Interviewer: The target is a DUF86 domain-containing protein, and the binder is a 70-residue minibinder whose starting design serves as the reference until something outranks it.
Target sequence: MAKRILKFFISDILDAANKIENYVESIEDFDDFKNNEEKIDAIVRNFEIIGEAANNIPKEIKLKYPDINWRDMVTMRNILSHEYFQVALQVVWDTIKEDIPNIKLLMEHILKDLEDK
Starting binder sequence: SPLDEARTAFLDRLEPLLDAADSGTLSARDAIRRVRETGATFEREAPAAAAESDGGVPKRVIEELEKLEQ

Predicted starting complex, target first:
Amino acid sequence: MAKRILKFFISDILDAANKIENYVESIEDFDDFKNNEEKIDAIVRNFEIIGEAANNIPKEIKLKYPDINWRDMVTMRNILSHEYFQVALQVVWDTIKEDIPNIKLLMEHILKDLEDK
Amino acid sequence: SPLDEARTAFLDRLEPLLDAADSGTLSARDAIRRVRETGATFEREAPAAAAESDGGVPKRVIEELEKLEQ
């Protein structure tokens, strides 16, 4: 098992999730969010990082953590490629508020599991 | 599945190269070369597994070795 390489991917997801939360820390609601183009660009970049890292994790490893919705993480990167980007901003905001905190906890759990038994 | 097993075995072959670069047993430049050679072999021998997982060597692996080269 490639623990060191797996830790790279899990840490990248966790770091990107932390950055997303830091970017929205001072944003009060969706109306403020949708008007902050620089933070939106930074947040979307971190969704791309999460998706790429999750896609690099072998399915065999993903099956060890079946409570984690790996497919949702991989598809987060597709938000940027949608022709309907304005509609996607509401989805981005909702994902940040509803999913990112739980993703952080789950990645911390995996990192703890990857320490030697 | 055979494709998942091939992907896992491929990553297992990369890990010792990272360890060797980190310990100084292999220079970062030599480790990058061997990682890329291993990736090319993976793509030739298991093209279906390589295609399923974004192709060859993960960019993150090369980036880590490049930090050691700096």
Everything we say here about structure and binding is computed by a structural model; it is plausible, but nobody has checked it by experiment. Trial one is p.Glu15Asp, on the binder's first helix. Which way does predicted binding move?

Designer: Downward: predicted binding deteriorates, so the reference stays as it is. In the reference, Glu15 lies against the target's Ala2 and Arg4, and its side chain hydrogen-bonds to the backbone of target Lys3 and Arg4. With Asp15 the model settles on no reliable placement, so there are no new contacts to read. Aspartate keeps the charge but is shorter, so lost reach is a possible reason, and only an inference.

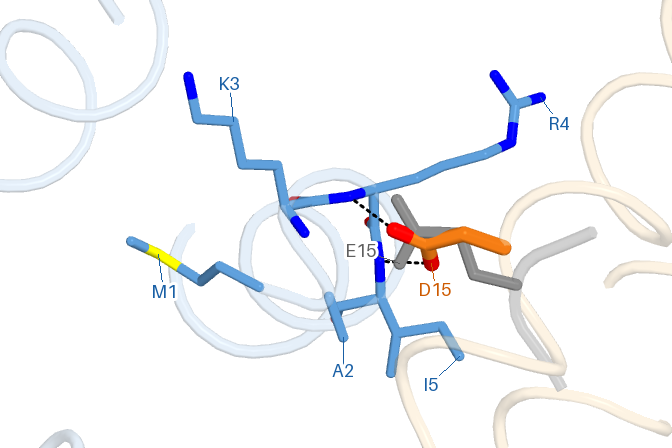
Close-up of p.Glu15Asp, with the old side chain in gray, the new one in orange and target residues Met1 to Ile5 in blue. Only one of the repeated predictions is pictured each time, with dashes for its possible hydrogen bonds; the description keeps to bonds found in a majority of the models.

Interviewer: The next trial combines p.Leu11Tyr + p.Leu18Phe + p.Glu64Lys: two on the first helix, one on the fourth. Does this reduce the predicted affinity?

Designer: Yes, affinity is predicted to decrease, and the reference is kept. Before the swaps, Leu11 sits on the target's Pro58, Leu18 on its Arg4 and Ile5, and Glu64 on its Phe8. The variant's pose is too uncertain to show what replaces those contacts. With three swaps made together, the loss can't be pinned on any one of them.

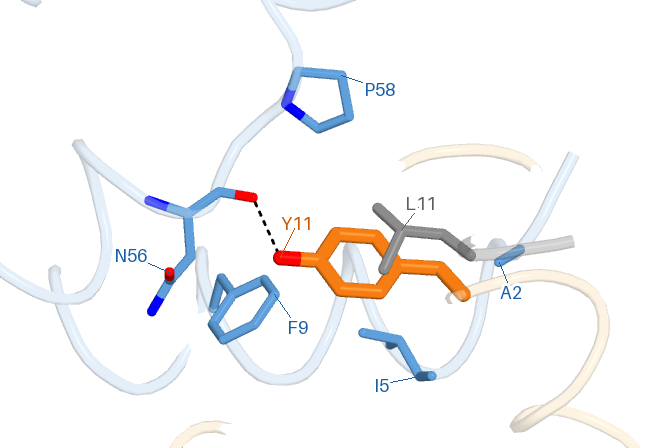
Close-up of p.Leu11Tyr, with target residues Ala2, Ile5, Phe9, Asn56 and Pro58.

Interviewer: Now p.Thr8Ser, alone, on the first helix. Up, down or flat in the predictions?

Designer: Flat: predicted binding is about the same, and the reference doesn't change. Thr8 hydrogen-bonds to the target's Glu60, and Ser8 does too. Both side chains carry a hydroxyl, which probably explains why so little changes.

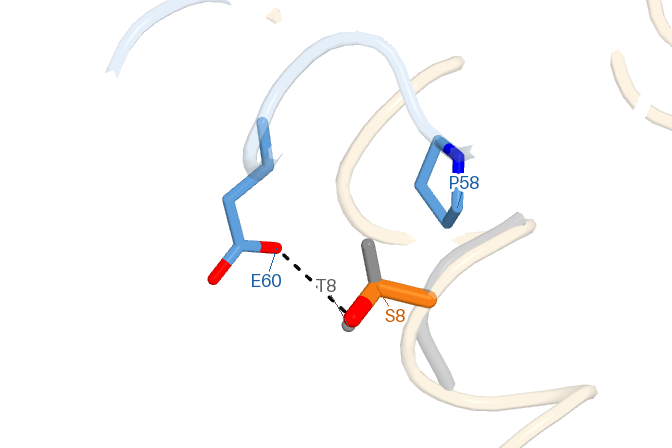
Close-up of p.Thr8Ser, with target residues Pro58 and Glu60.

Interviewer: Take p.Leu11Asp, again a single swap. If the binder carried it, would predicted binding get stronger?

Designer: No, it is predicted to weaken instead, and by a lot. The reference keeps Leu11, which rests on the target's Pro58. The model finds no dependable pose for the Asp11 variant. My inference is that a charged side chain is a poor substitute for a greasy one against a proline.

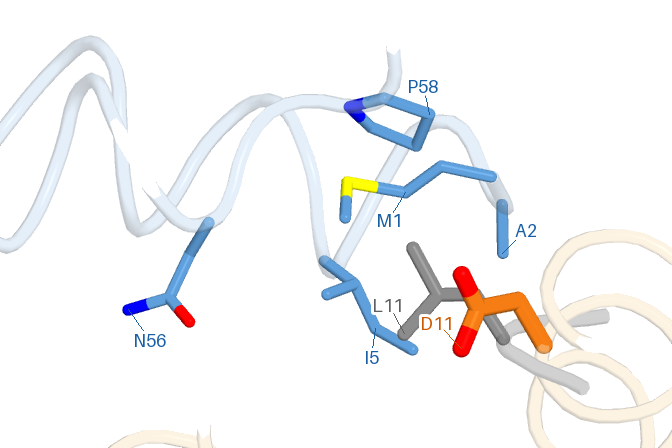
Close-up of p.Leu11Asp, with target residues Met1, Ala2, Ile5, Asn56 and Pro58.

Interviewer: Next comes p.Arg7Tyr + p.Glu52Met + p.Glu63Arg, on helices one, three and four. Does it affect how the binder is predicted to bind?

Designer: It seems to: predicted binding improves by a large margin, and all three swaps pass into the new reference. Arg7 hydrogen-bonds to the backbone of the target's Asn56. Tyr7 keeps that bond and also packs against target Asn56 and Pro58. Binder residues 52 and 63 had no lasting contact before; now Met52 lightly grazes target Asn55, and Arg63 grazes target Glu52. The broad aromatic ring at position 7 may well help, but this trial doesn't separate the three.

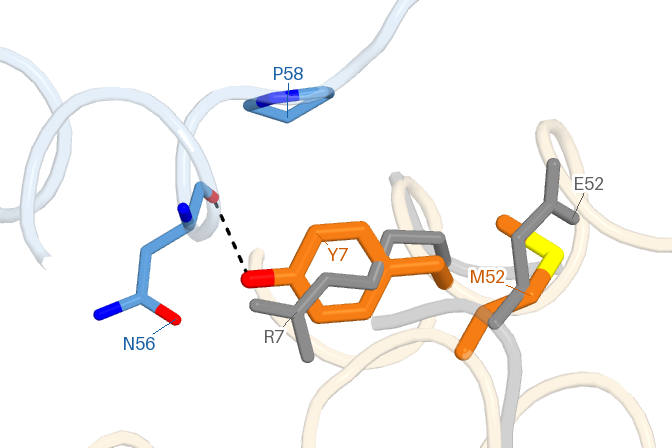
Close-up of p.Arg7Tyr and p.Glu52Met, with target residues Asn56 and Pro58.

Interviewer: On that new reference, consider p.Glu15Ala + p.Glu64Ala. Does it raise, lower or preserve predicted binding?

Designer: Lowers it, and the predicted drop is large. The reference is untouched. Glu15 was touching target Ala2 and Arg4 and hydrogen-bonding to the backbone of Lys3, Arg4 and Ile5, while Glu64 packed on Phe8. The variant has no trustworthy pose. Alanine has neither the charge nor the length of glutamate, so losing those contacts is a reasonable inference, though the two positions can't be told apart here.

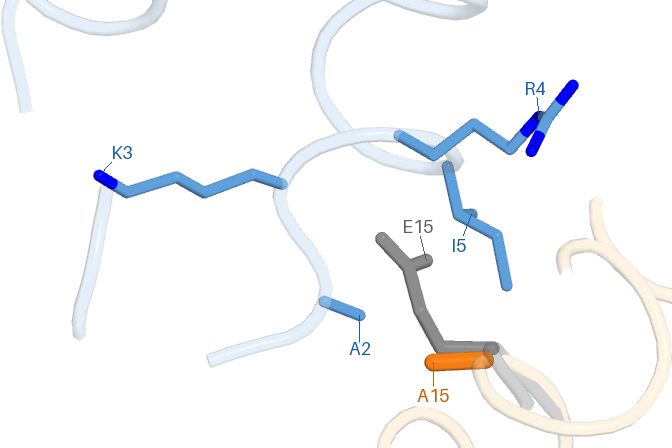
Close-up of p.Glu15Ala, laid onto the earlier design's pose, with target residues Ala2, Lys3, Arg4 and Ile5.

Interviewer: Then p.Glu15Asp + p.Pro58Asn + p.Glu64Phe, where position 58 is in the loop before the binder's fourth helix. In which direction does predicted binding go?

Designer: Downward: the model expects weaker binding, and the reference holds. Asp15 retains every contact Glu15 had, so this trial gives no support to the idea that aspartate is too short. Phe64 still packs on target Phe8. The binder's Pro58, however, had been sitting on target Phe9, and Asn58 makes no lasting contact. Binder Val57 picks up Phe9 instead, while Asp22 stops packing on Arg4 and Asp54 loses its hydrogen bond to Asn55. Those losses may matter, but the swaps came as a set.

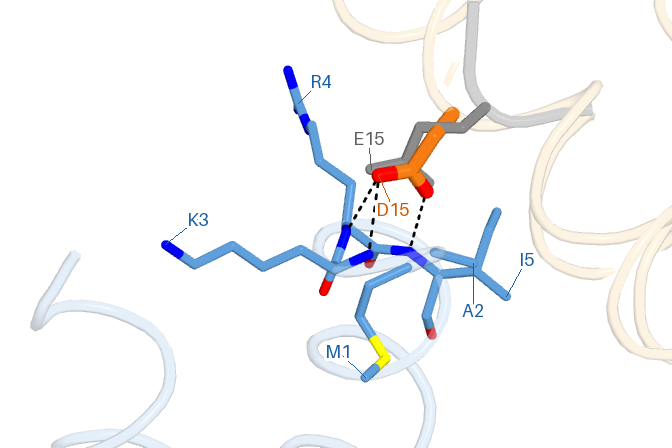
Close-up of p.Glu15Asp, with target residues Met1, Ala2, Lys3, Arg4 and Ile5.

Interviewer: We return to p.Thr8Ser, now on the reference with Tyr7. Does it reduce the predicted affinity?

Designer: No, affinity is predicted to increase, and Ser8 joins the reference. In this context Thr8 only brushes the target's Pro58 and Glu60, whereas Ser8 hydrogen-bonds to Glu60. The inference is that the smaller side chain lets its hydroxyl engage better here. On the starting design, threonine already had that bond, which fits the earlier flat result.

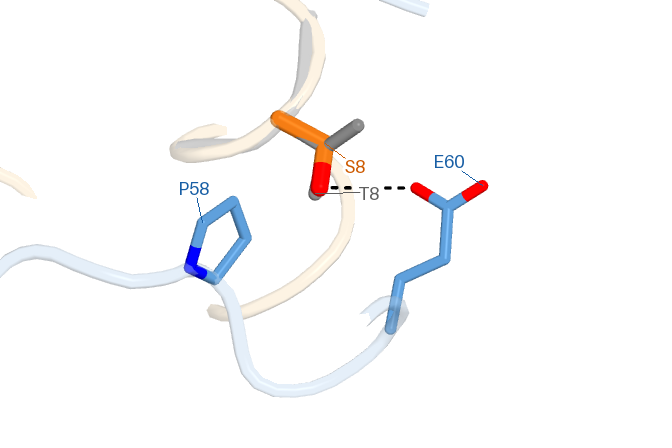
Close-up of p.Thr8Ser, with target residues Pro58 and Glu60.

Interviewer: The next pair is p.Pro16Ala + p.Lys59Arg, on the first and fourth helices. Up, down or flat?

Designer: Up: predicted binding improves, and both swaps are carried forward. Residue 16 touches nothing on the target before or after. The binder's Lys59 had no steady contact either, but Arg59 forms a salt bridge with target Glu52. Opposite charges make that a sensible partnership, though the pair was never split. Nearby, Glu15 now packs on Ile5, and Arg60 trades packing on Phe9 for a hydrogen bond to the backbone of Phe8.

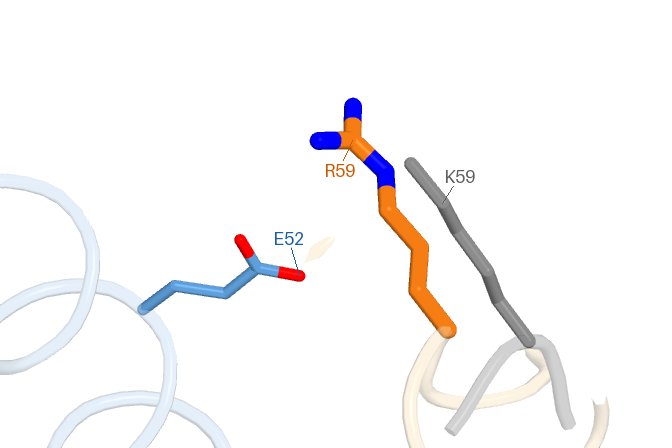
Close-up of p.Lys59Arg, with target residue Glu52.

Interviewer: Three acidic positions change next: p.Asp12Ser + p.Asp22Glu on the first helix, + p.Asp54Pro in a loop. Would predicted binding get stronger?

Designer: No, it is predicted to weaken, so the reference remains. Asp12 hydrogen-bonds to the backbone of target Met1 and Ala2; Ser12 just skims them. Glu22 keeps the salt bridge with Arg4 but not the packing. Asp54 gives up a hydrogen bond to Asn55 and a salt bridge with Arg77, and Pro54 merely packs on Asn55. Proline's side chain has no charge to offer Arg77, which may contribute, but no single swap can be blamed.

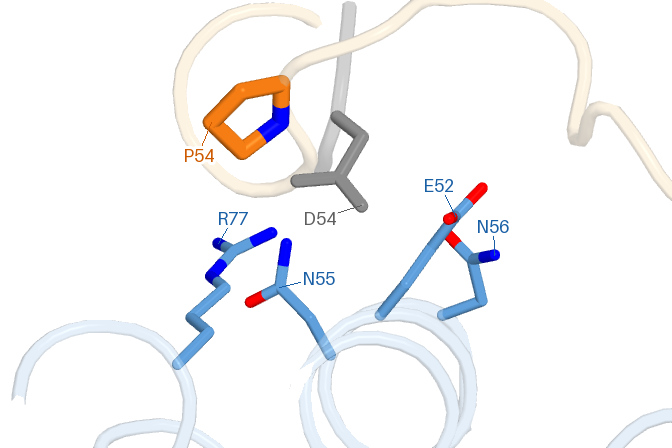
Close-up of p.Asp54Pro, with target residues Glu52, Asn55, Asn56 and Arg77.

Interviewer: Now p.Tyr7Leu by itself. Does it affect predicted binding?

Designer: It seems to: binding is predicted to weaken sharply, and Tyr7 stays in the reference. Leu7 still packs on target Pro58 but loses Asn56, both the packing and the hydrogen bond to its backbone. Leucine has no polar group in its side chain to make that bond, which is the likeliest reason. Some contacts also fade elsewhere, including Asp54's hydrogen bond to Asn55.

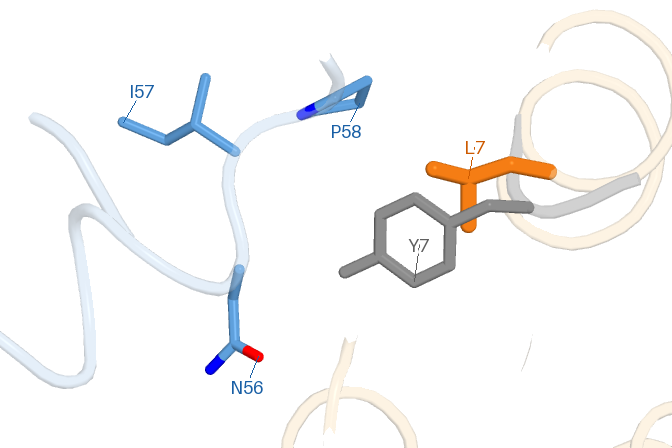
Close-up of p.Tyr7Leu, with target residues Asn56, Ile57 and Pro58.

Interviewer: Another single swap: p.Glu64Thr, on the fourth helix. Does it raise, lower or preserve predicted binding?

Designer: Lowers it, again by a large predicted amount, and the reference keeps Glu64. That residue packs on target Phe8, while Thr64 hardly reaches Phe8 or Arg4. Threonine is shorter, so it probably covers less of the ring. Asp12 also loses its packing on Met1 and its hydrogen bond to that residue's backbone.

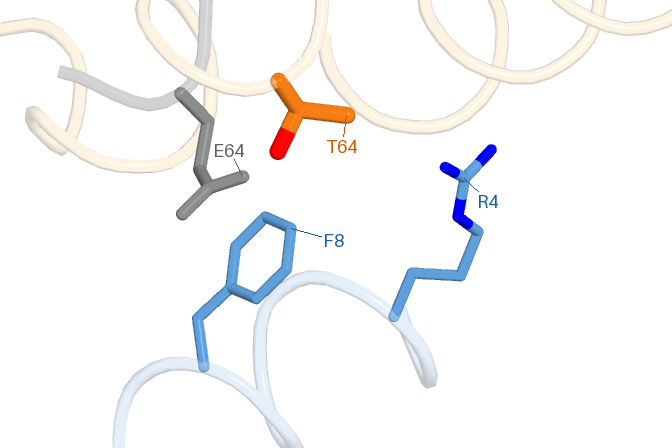
Close-up of p.Glu64Thr, with target residues Arg4 and Phe8.

Interviewer: Staying on the fourth helix, p.Arg60Asn. Which direction for predicted binding?

Designer: Downward: predicted binding deteriorates, and the reference stands. Arg60 has a salt bridge with target Asp12, a hydrogen bond to the backbone of Phe8, and packing on both residues. Asn60 still packs on Phe8, adds Phe9 and hydrogen-bonds to Asp12. What it can't supply is positive charge, and I infer that this matters beside an aspartate.

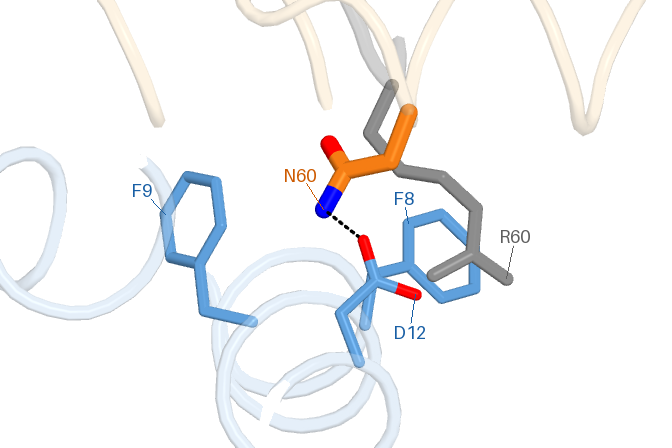
Close-up of p.Arg60Asn, with target residues Phe8, Phe9 and Asp12.

Interviewer: The same swap returns in company: p.Asp4Asn + p.Arg60Asn + p.Glu64Val. Does it reduce the predicted affinity?

Designer: Yes, affinity is predicted to fall a long way, and nothing is carried forward. Asp4 had been packing on target Lys59, alongside the contacts already described for Arg60 and Glu64. The model offers no firm pose for the variant. Asparagine and valine remove three charges in all, which may hurt, but the shares are unknown.

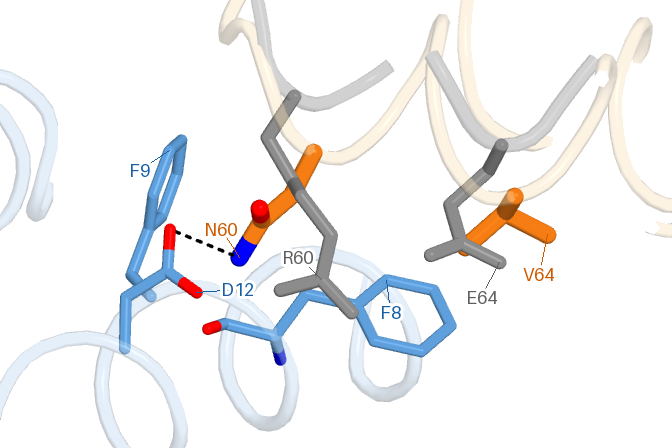
Close-up of p.Arg60Asn and p.Glu64Val, with target residues Phe8, Phe9 and Asp12.

Interviewer: Next, p.Tyr7Val + p.Asp54Thr + p.Arg63Lys. Up, down or flat?

Designer: Down, and far down in the predictions; the reference is unchanged. Val7 keeps Pro58 but loses Asn56, much as Leu7 did. Thr54 packs on Asn56 but gives up the hydrogen bond to Asn55 and the salt bridge with Arg77. Arg63 had a salt bridge with target Asp12, and Lys63 finds no steady partner, even though its charge is the same. Losing the tyrosine is a likely contributor, given the leucine result, but the other two swaps can't be weighed.

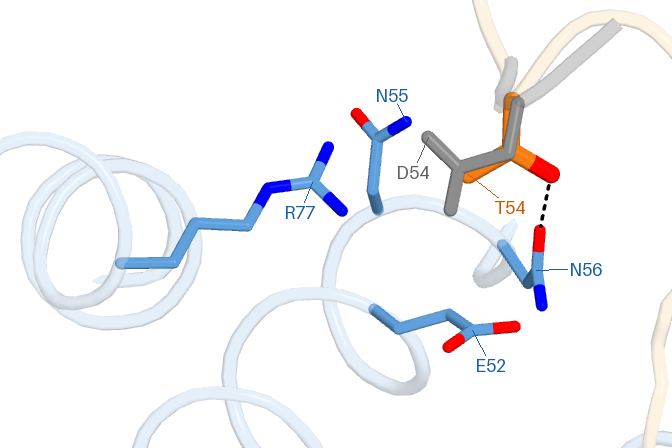
Close-up of p.Asp54Thr, with target residues Glu52, Asn55, Asn56 and Arg77.

Interviewer: Then p.Leu18Phe + p.Val61Ala, a larger side chain on helix one and a smaller one on helix four. Would predicted binding get stronger?

Designer: No, the model has it weakening, and the reference is retained. Phe18 actually touches more, reaching Arg4, Ile5 and Phe8 where Leu18 packs on Ile5 alone. Ala61 barely meets Ile5, which Val61 had covered. Hydrogen bonds from Asp12 to the Met1 backbone and from Glu15 to the Lys3 backbone also vanish. The bulkier ring may disturb its neighbours, but that is a guess, and the pair isn't separated.

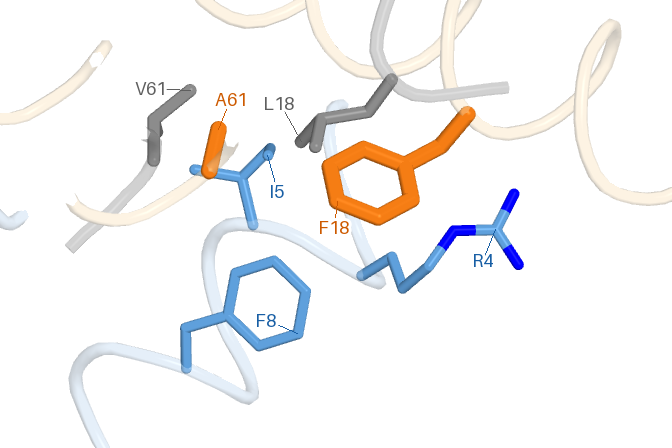
Close-up of p.Leu18Phe and p.Val61Ala, with target residues Arg4, Ile5 and Phe8.

Interviewer: And p.Asp12Trp, on its own. Does it affect predicted binding?

Designer: It seems to: predicted binding weakens, and Asp12 stays. Trp12 still packs on target Met1 but loses the hydrogen bonds to the backbone of Met1 and Ala2. Tryptophan's size doesn't appear to make up for the missing acidic group.

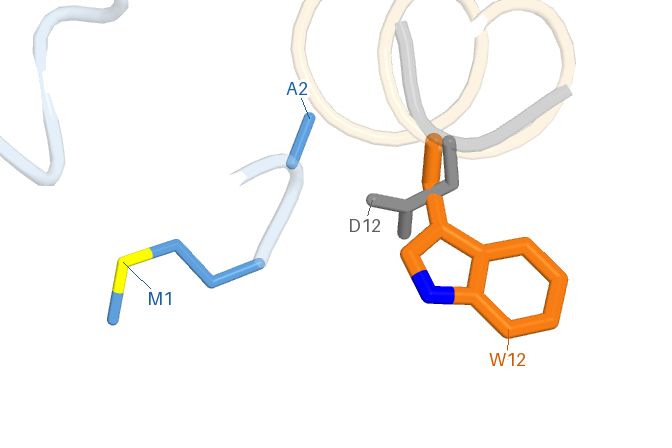
Close-up of p.Asp12Trp, with target residues Met1 and Ala2.

Interviewer: So which design ends up on top?

Designer: The reference from the p.Pro16Ala + p.Lys59Arg trial, which also carries Tyr7, Ser8, Met52 and Arg63. It is predicted to bind far better than the starting design.
Best binder sequence: SPLDEAYSAFLDRLEALLDAADSGTLSARDAIRRVRETGATFEREAPAAAAMSDGGVPRRVIRELEKLEQ

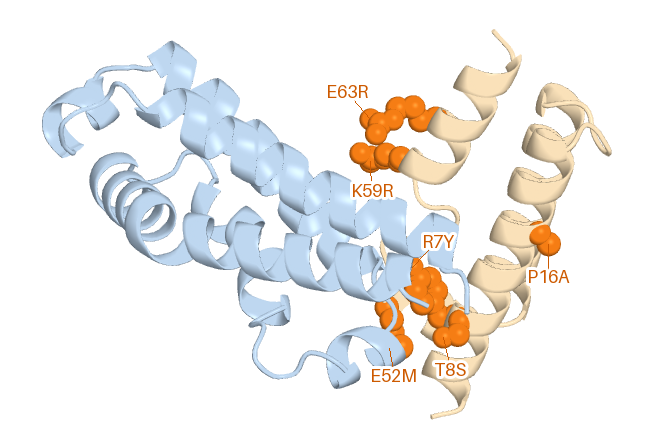
The whole final complex, with the target in pale blue, the binder in pale orange and the side chains that differ from the start as orange spheres.

Interviewer: What does this target want from a binder?

Designer: The predictions favor a first helix that mixes greasy and acidic side chains. Position 7 wants an aromatic with a polar group, since tyrosine serves both Asn56 and Pro58, and leucine alone costs a lot. Position 11 wants a greasy residue on Pro58, not a charge. Position 12 wants aspartate for the backbone of Met1 and Ala2. Glutamate is the best choice seen at 15, although the aspartate results don't agree on why. Serine at 8 helps or is neutral, depending on its surroundings.

On the fourth helix, keep arginine at 60 to face Asp12, and glutamate at 64 over Phe8. Arginines at 59 and 63 look useful opposite Glu52 and Asp12, but they were only tested alongside other swaps. The same caution covers leucine at 18, aspartate at 54, proline at 58 and valine at 61: each was replaced only in groups, and every such group was predicted to do worse.

What to avoid is trading a side chain that pairs with a charge or a backbone for one that only adds bulk, or trimming those that cover Pro58 and Phe8.